How does a binder grip a surface that is both greasy and positively charged? The site considered here, on a VapC family toxin of a type II toxin-antitoxin system from an unclassified Bifidobacterium, is mostly helical, with leucines and other nonpolar side chains lying among arginines and a lysine. The binder is a nanobody (VHH), with three variable loops, CDR1 to CDR3, on a framework. All structures and binding outcomes below are computed predictions, and none comes from an experiment.

Target sequence: MIILDTNVVSETFKEDPDSHVAQWLKKQQPSSLRLCSITVAELLYGLRLMPEGRKKRDLSILITRTLLKYNGRTLSFDAASANNYAAIASQRKRAGHNVSIFDTQIAGIAAANHCSIATRNTKDFEDSGLDIINPWEYEG

Starting nanobody: QVQLVETGGGLVQPGGSLRLSCTASGFTVRFNILTWYRQAPGKQRELVAVIYGDIDLTNYTDSVRGRFTISRDNTKNMVYLQMNSLKPEDTAVYYCNVLFVNSWGQGTQVTVSS

Folding the sequences together gives this model.
Amino acid sequence: MIILDTNVVSETFKEDPDSHVAQWLKKQQPSSLRLCSITVAELLYGLRLMPEGRKKRDLSILITRTLLKYNGRTLSFDAASANNYAAIASQRKRAGHNVSIFDTQIAGIAAANHCSIATRNTKDFEDSGLDIINPWEYEG
Amino acid sequence: QVQLVETGGGLVQPGGSLRLSCTASGFTVRFNILTWYRQAPGKQRELVAVIYGDIDLTNYTDSVRGRFTISRDNTKNMVYLQMNSLKPEDTAVYYCNVLFVNSWGQGTQVTVSS
């Protein structure tokens, strides 16, 4: 199972998505892909901050369709995720990394659910003990 | 437990109007994102409209834009779909739902007779 980070999901909303990301997504079985609650929060919060207009309205239907597609396959930040968050955050801090709350919450969810993470920003998950995939580097 | 009850369907001539209602229980419309779907015979459910309970944000699939209006009454905990200029291709069972809720009501049949 693979959690799609917010940047992977947002790429699919673009008029001209990166071709490597598009090819990588086509290769995946849809049932193996997951969202997490952190990505839901980021997308819906970002939408609410947009100026009123057609761009906001059009993005809202794209976001809503995506979130509906992943209904039943969106993972929560629960107590097991919080335990893994604390372990990963402490390990990365001891290794000299900056610890982002949001990225570490995603990592905690991934660890609790035995998932890989697909992201553009692989450095944000260095020394997490997780398998990290960069779809922008996919060579198909 | 979340429950959704759709009403207001019926038989109407092309060019006619109907107003669908959705009564929601087990959650609050204000805190949720509400949707209308439709399913024609032999087809998959398709998204028709979306409304946010907390802000003035709505959108529609292209085939209904300008003809259908989604609205809400947060005090009655209800969502509506006003359907104008109905066409035979609008014939379907219409469902309301809530984002991240994985349960469906019985829907309400809309038939646009030719």

Residues are numbered sequentially along each chain, not by an antibody scheme. Each variant is made from the best design so far, the incumbent, and compared with it.

## Arginine at 52, leucine at 100

The binder's Tyr52, in CDR2, rests on target Leu44, Leu47 and Arg48, while its Phe100, in CDR3, covers target Val40 and Leu67. What happens when Y52R/F100L replaces both rings?

The variant scores far below the starting design, which remains the incumbent. No reliable binding arrangement emerges, so new contacts cannot be read. A positive charge near target Arg48 and a smaller side chain at 100 are both plausible causes.

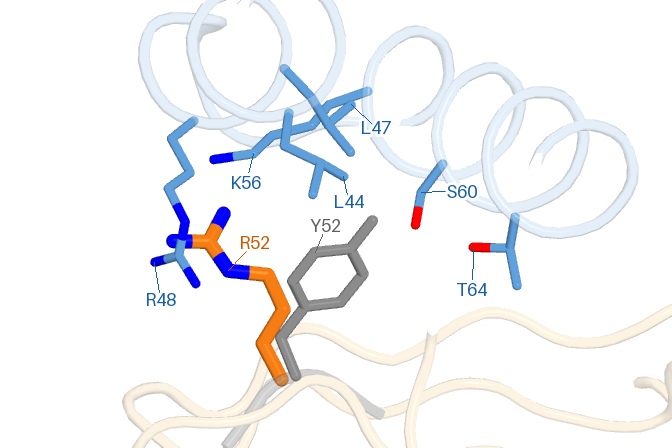
Y52R beside target Leu44, Leu47 and Arg48, with the old side chain gray, the new one orange and target residues blue. These views use one predicted model apiece and draw its polar contacts as dashes; the text counts only contacts that most of the models share.

## Asparagine at 52

How does Y52N fare, changing only the tyrosine that lies against target Leu44, Leu47 and Arg48?

It is predicted to bind more weakly and is dropped. Asn52 merely grazes those residues and target Ser60. A short polar amide is probably a poor cover for this largely nonpolar patch.

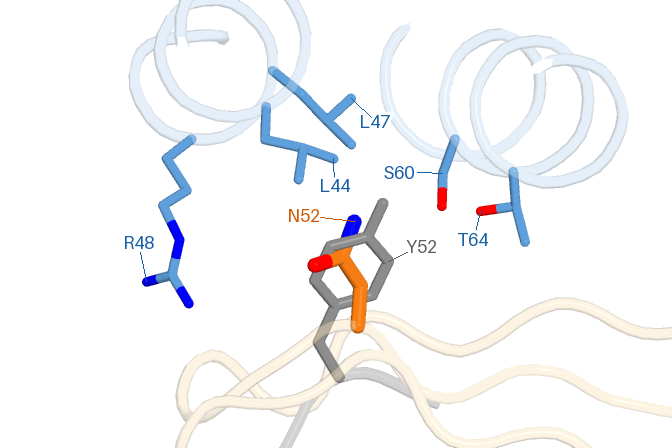
Y52N with target Leu44, Leu47, Arg48 and Ser60.

## Isoleucine at 52, aspartate at 59

Also in CDR2, the binder's Asn59 touches target Arg57 and Ile61 and hydrogen-bonds to the backbone of that arginine. What does Y52I/N59D do, changing it along with the tyrosine on the target's Leu44 patch?

This variant is predicted to bind more tightly and becomes the incumbent. The nanobody shifts: Ile52 settles on target Thr64, and Asp59 keeps Ile61 while forming a salt bridge with target Arg65. Binder Leu99 gains target Asn71, though binder Leu57 loses target Leu47 and the two chains' Arg65 residues come close. The new charge pair and compact nonpolar contact may outweigh that repulsion, but their shares cannot be separated.

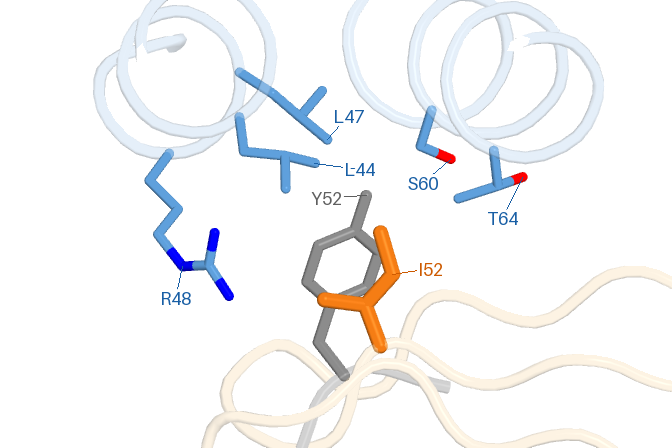
Y52I with target Leu44, Leu47, Ser60 and Thr64.

## Isoleucine at 57, tyrosine at 101

The binder's Leu57, in CDR2, lies against target Lys56, Arg57 and Ser60, and its Val101, in CDR3, now has no lasting partner. Does L57I/V101Y make a difference?

It scores above the incumbent, and both mutations are carried forward. Ile57 touches the same residues as the leucine did, and Tyr101 makes no consistent contact, so the contacts leave the gain unexplained.

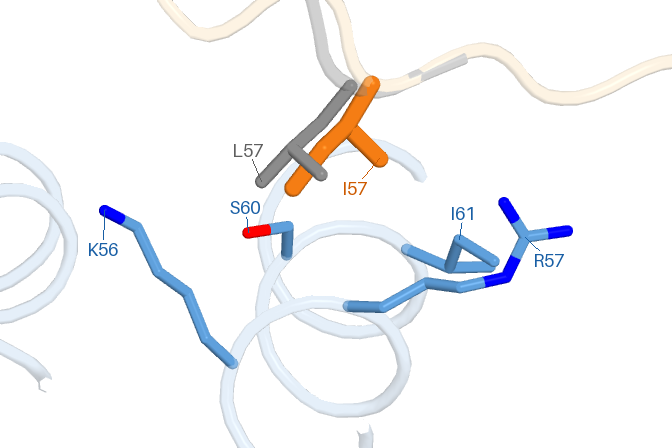
L57I against target Lys56, Arg57 and Ser60.

## Tyrosine at 52, asparagine at 59

In this incumbent, binder Ile52 touches target Ser60, and Asp59 meets target Ile61 and Arg65. What if I52Y/D59N restores the original residues?

Predicted binding is weaker, so the incumbent stands. Tyr52 regains target Leu44 and Leu47 and hydrogen-bonds to Thr64, but Asn59 keeps only Ile61, and binder Val50 loses target Leu68. The missing salt bridge may matter, although the two positions again change together.

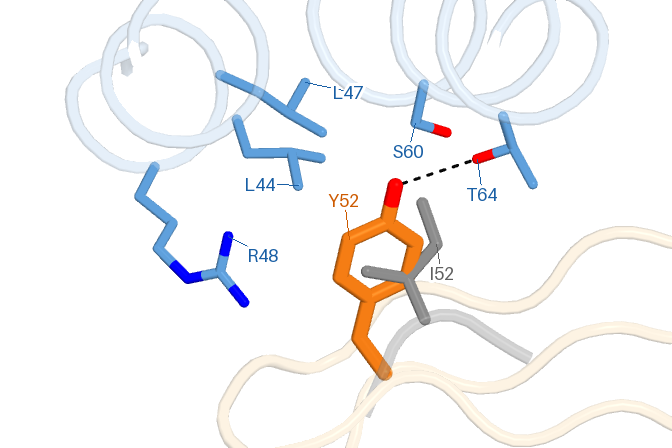
I52Y with target Leu44, Leu47 and Thr64.

## Asparagine at 57, leucine at 100

Binder Ile57 lies along target Lys56, Arg57 and Ser60, and Phe100 currently sits on target Val40 and Thr74. Where does I57N/F100L land?

It lands far below the incumbent and is discarded. Asn57 hydrogen-bonds to target Ser60 and the Arg57 backbone but loses Lys56, while Leu100 only brushes target Val40 and Asn71. The new hydrogen bonds apparently cannot repay the nonpolar contact lost at one or both positions.

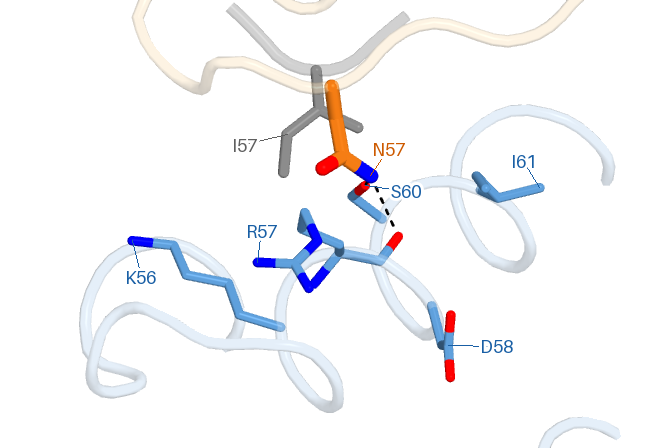
I57N with target Lys56, Arg57 and Ser60.

## Serine at 58, tyrosine at 99

The binder's Thr58, in CDR2, just grazes target Ile61, whereas its Leu99, in CDR3, nestles against target Leu67, Leu68 and Asn71. How does T58S/L99Y compare?

The two designs score about level, and the incumbent stays. Ser58 has no stable contact. Tyr99 keeps target Leu67 and Asn71 and adds a backbone hydrogen bond to the latter. Binder Thr35 picks up target Leu68, but Phe100 loses target Val40 and Thr74, so gains and losses may cancel.

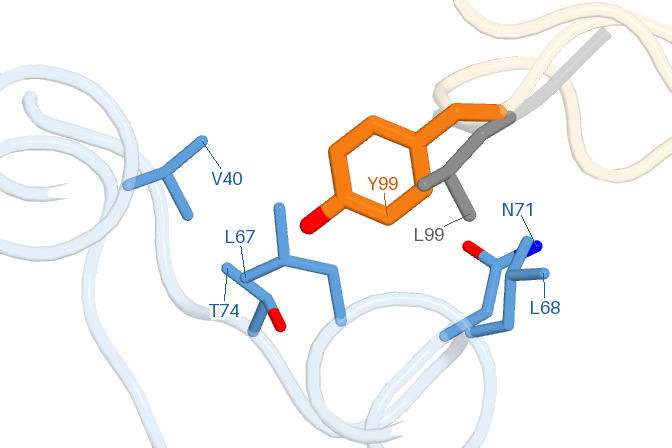
L99Y with target Leu67, Leu68 and Asn71.

## Alanine at 35, proline at 54

Binder Thr35, in CDR1, lightly touches target Leu68, and Asp54, in CDR2, forms a salt bridge with target Arg48. What follows from T35A/D54P?

The variant is predicted to bind much more weakly and is set aside. Ala35 has no steady partner and Pro54 hardly reaches Arg48, although binder Gly53 gains a backbone hydrogen bond to it. Proline may hurt by constraining the loop while putting little in place of the salt bridge, but the alanine could contribute too.

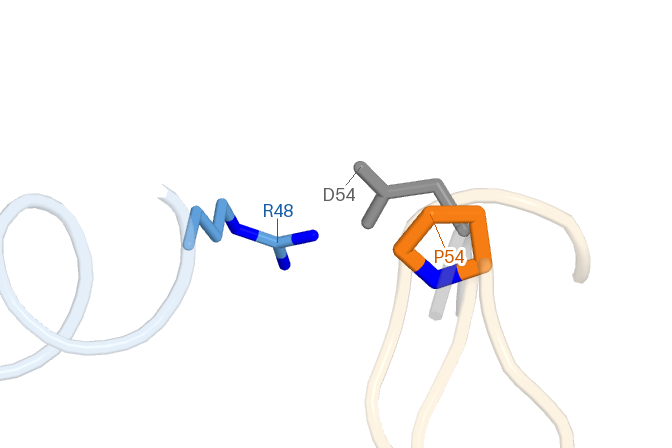
D54P beside target Arg48.

## Lysine at 99

What does the single mutation L99K do to the binder's contact with target Leu67, Leu68 and Asn71?

The variant scores far below the incumbent, which is retained. Lys99 still touches all of them and even hydrogen-bonds to Asn71, while binder Phe100 loses target Thr74. The likely cost is taking a charged group partly out of water next to leucines, which a tally of contacts would miss.

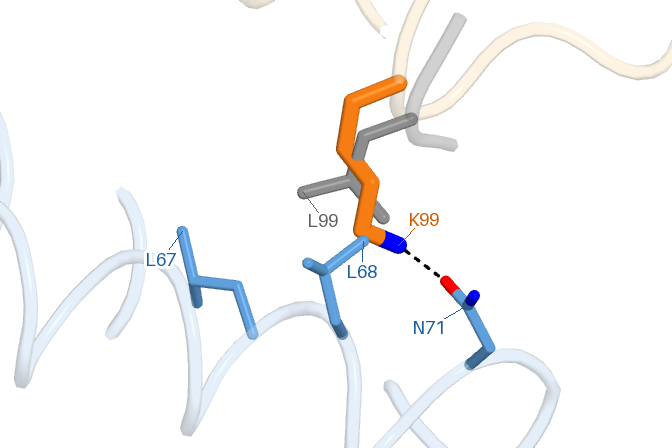
L99K with target Leu67, Leu68 and Asn71.

## Valine at 31, proline at 99

The binder's Phe31, in CDR1, skims target Arg48, and Leu99 spans target Leu67, Leu68 and Asn71. How does F31V/L99P perform?

It is predicted to bind more weakly and is not kept. Val31 makes a backbone hydrogen bond to Arg48, but Pro99 retains only Leu68, and binder Phe100 gains target Leu44 while losing Thr74. Proline may reshape CDR3 unfavorably, though its effect is not isolated.

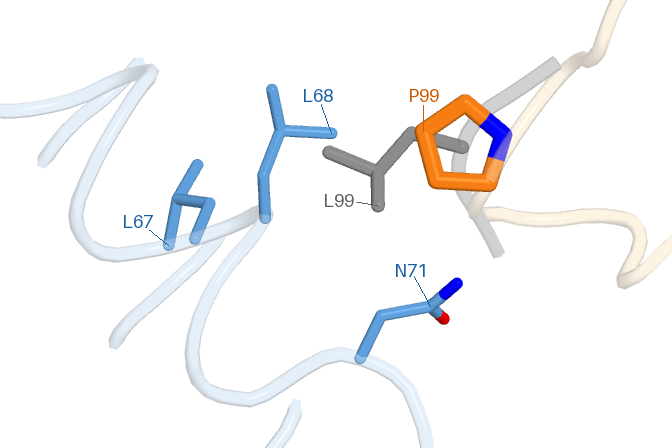
L99P with target Leu67, Leu68 and Asn71.

## Aspartates at 52 and 57

Binder Ile52 touches target Ser60, and Ile57 lies on target Lys56, Arg57 and Ser60. How does this basic neighborhood receive I52D/I57D?

Predicted binding is much weaker, and the isoleucines stay. Asp52 does form a salt bridge with target Arg48, and Asp57 hydrogen-bonds to Ser60, but binder Ile33 loses target Leu44 and binder Leu47 loses target Leu68. Shedding water from the carboxylates, and crowding them near the binder's other aspartates, probably costs more than the new bonds return.

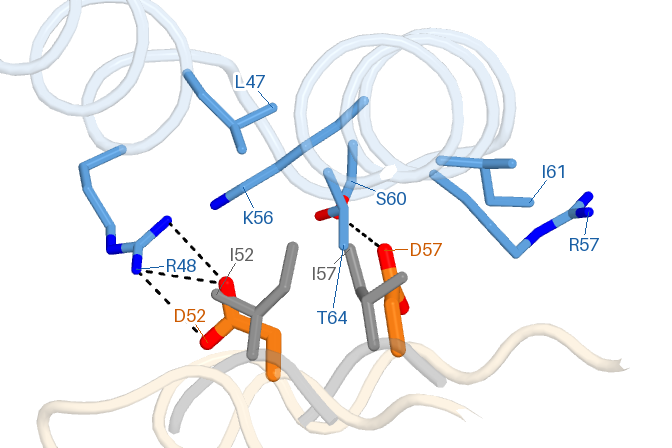
I52D/I57D with target Arg48, Lys56, Arg57 and Ser60.

## Tryptophans at 54 and 59

Binder Asp54 pairs with target Arg48, and Asp59 pairs with target Arg65 while touching Ile61. What happens when D54W/D59W swaps both charges for large rings?

Predicted binding is about unchanged, so the aspartates remain. Trp54 lies against Arg48, and Trp59 covers target Ile61, Arg65 and Leu68 and hydrogen-bonds to Thr64. Aromatic rings can pack well against arginine, and broad contact seems to stand in for the salt bridges.

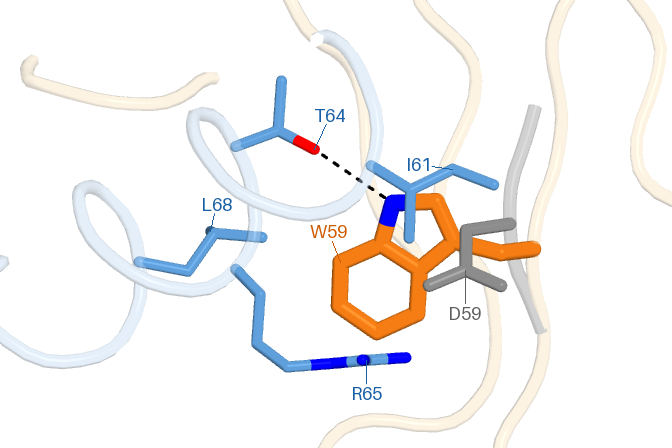
D59W with target Ile61, Thr64, Arg65 and Leu68.

## Isoleucine at 35, alanine at 99

Binder Thr35 only brushes target Leu68, which Leu99 contacts along with Leu67 and Asn71. What comes of T35I/L99A, enlarging one side chain and trimming the other?

The variant scores roughly even with the incumbent and does not replace it. Ala99 scarcely reaches Leu68, but Ile35 now presses against it. The isoleucine may compensate, or position 99 may simply tolerate a small uncharged residue.

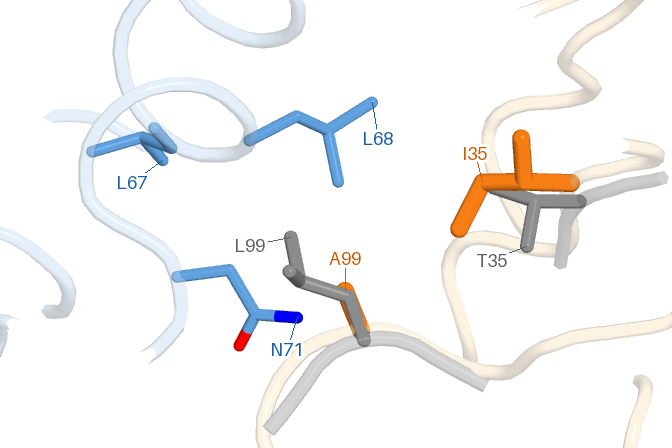
T35I/L99A with target Leu67, Leu68 and Asn71.

## Valine at 35, leucine at 55

The binder's Ile55, in CDR2, rests on target Leu47, and Thr35 sits at the edge of target Leu68. Does T35V/I55L shift the balance?

There is no clear change in predicted binding, and the incumbent holds. Val35 touches Leu68 just as lightly, while Leu55 lies on target Arg48 and Lys56 instead. Their long carbon stems presumably offer a comparable nonpolar surface.

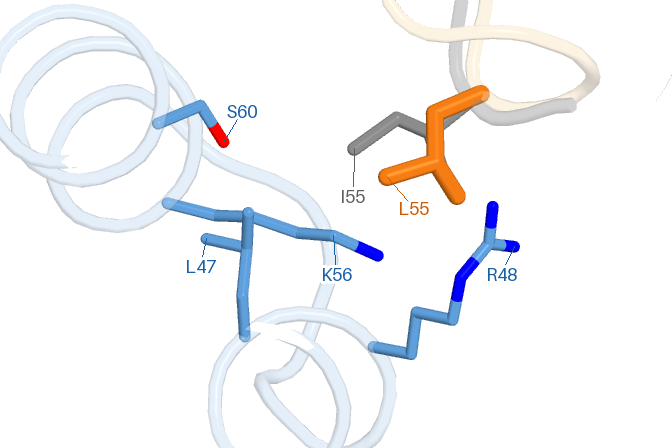
I55L with target Leu47, Arg48 and Lys56.

## Glycine at 56

The binder's Asp56, in CDR2, has no persistent contact with the target. What effect does D56G have?

It is predicted to bind more tightly and takes over as the incumbent. Gly56 makes no steady contact either, and binder Val50 loses target Thr64, so contacts do not explain the gain. Glycine may let the loop turn more comfortably, or removing a charge near binder Asp54 may help.

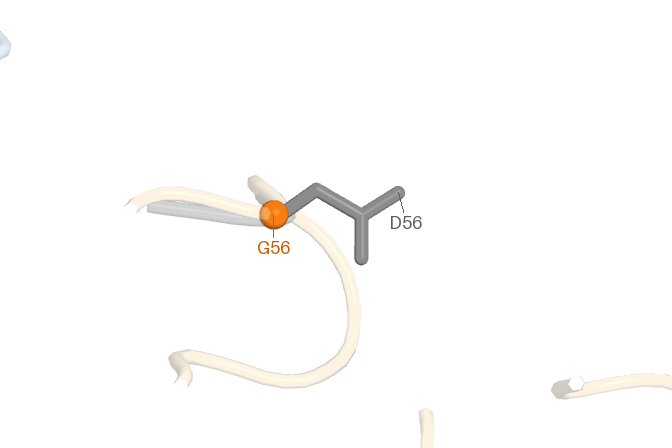
D56G, with no target residue near enough to be drawn.

## Threonine at 55, glutamate at 99

Binder Ile55 now leans on target Lys56, and Leu99 still meets target Leu67, Leu68 and Asn71. How does I55T/L99E do?

It scores far below the incumbent and is rejected. Both new side chains only graze the old partners, and binder Ile33, Ile52 and Phe100 lose target Leu44, Thr64 and Thr74, respectively. Together with the lysine result, this suggests that position 99 dislikes either charge, though the threonine may share the blame.

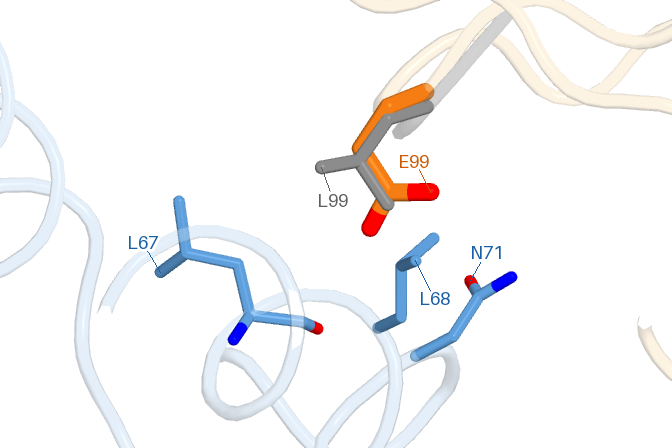
L99E with target Leu67, Leu68 and Asn71.

## Tryptophan at 33, asparagine at 55

The binder's Ile33, in CDR1, sits on target Leu44, and Ile55 on target Lys56. What is the result of I33W/I55N?

The pair is predicted to bind far more weakly and is not adopted. Trp33 keeps Leu44 and adds contact and a hydrogen bond with target Thr64. Asn55 only skims target Ser60, and binder Asp59 loses target Ile61. The bulky ring may displace its neighbors, or the polar residue at 55 may be responsible.

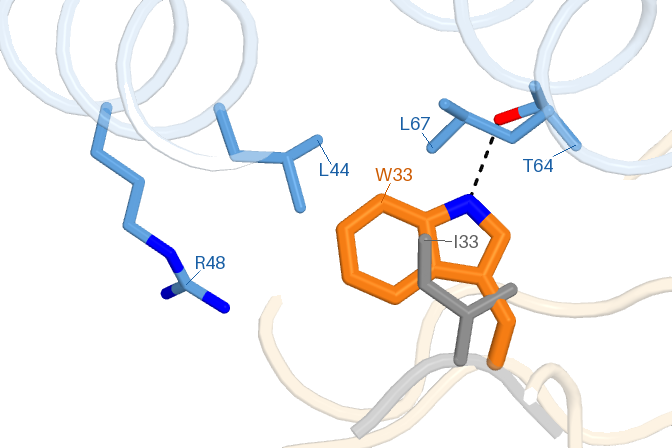
I33W with target Leu44 and Thr64.

## Serine at 57, isoleucine at 100

Binder Ile57 contacts target Arg57 and Ser60, while Phe100 covers target Val40, Leu67 and Thr74. How does I57S/F100I turn out?

This variant scores far below the incumbent, which stays in place. Ser57 is left with a hydrogen bond to Ser60, and Ile100 finds no lasting contact. Both positions give up packing, and either loss could explain the drop.

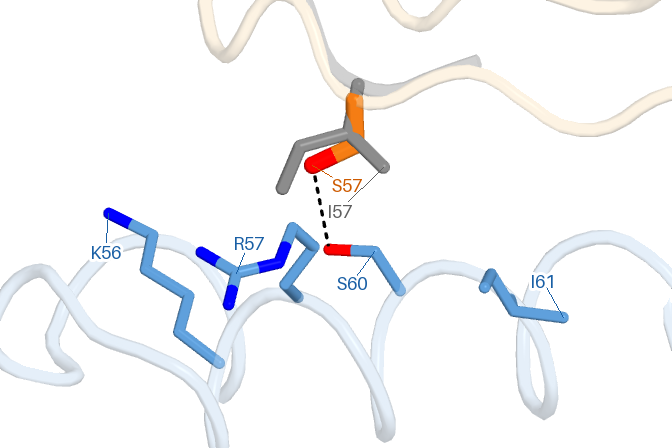
I57S with target Arg57 and Ser60.

## What this target asks of a binder

The best design overall carries Y52I/D56G/L57I/N59D/V101Y. It scores far above the starting nanobody, and its interface is predicted with confidence.

Final nanobody: QVQLVETGGGLVQPGGSLRLSCTASGFTVRFNILTWYRQAPGKQRELVAVIIGDIGITDYTDSVRGRFTISRDNTKNMVYLQMNSLKPEDTAVYYCNVLFYNSWGQGTQVTVSS

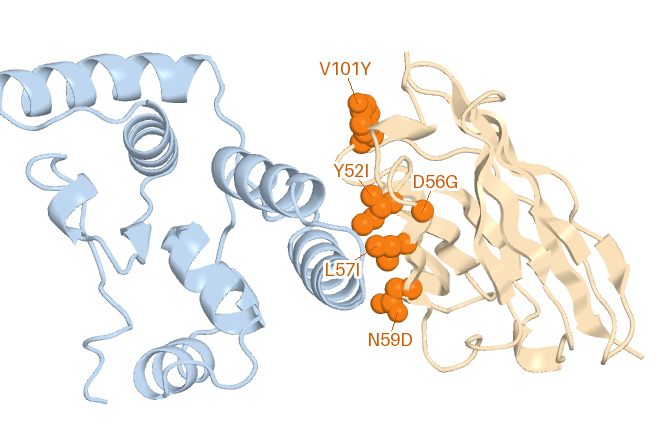
The whole final complex, with the target pale blue, the binder pale orange and side chains that differ from the start as orange spheres.

The predictions favor a nonpolar footprint with a few well-placed acids. Binder Ile33 covers target Leu44, binder Leu47 and Val50 meet target Leu68, and binder Leu99 and Phe100 span target Val40, Leu67, Leu68, Asn71 and Thr74. In CDR2, they favor aliphatic side chains at 52, 55 and 57, against target Thr64, Lys56, Arg57 and Ser60, and glycine at 56. Binder Asp54 and Asp59 pair with target Arg48 and Arg65, although tryptophans at both positions score about as well.

The clearest things to avoid, from single mutations, are lysine at binder position 99 and asparagine at 52. Paired mutations also argue, less directly, against glutamate at 99, charges at 52, polar residues at 55 or 57, proline at 54 or 99, tryptophan at 33, and shrinking the phenylalanine at 100. Despite this target's positive charges, an added salt bridge or hydrogen bond is often not enough in these predictions to pay for lost nonpolar packing.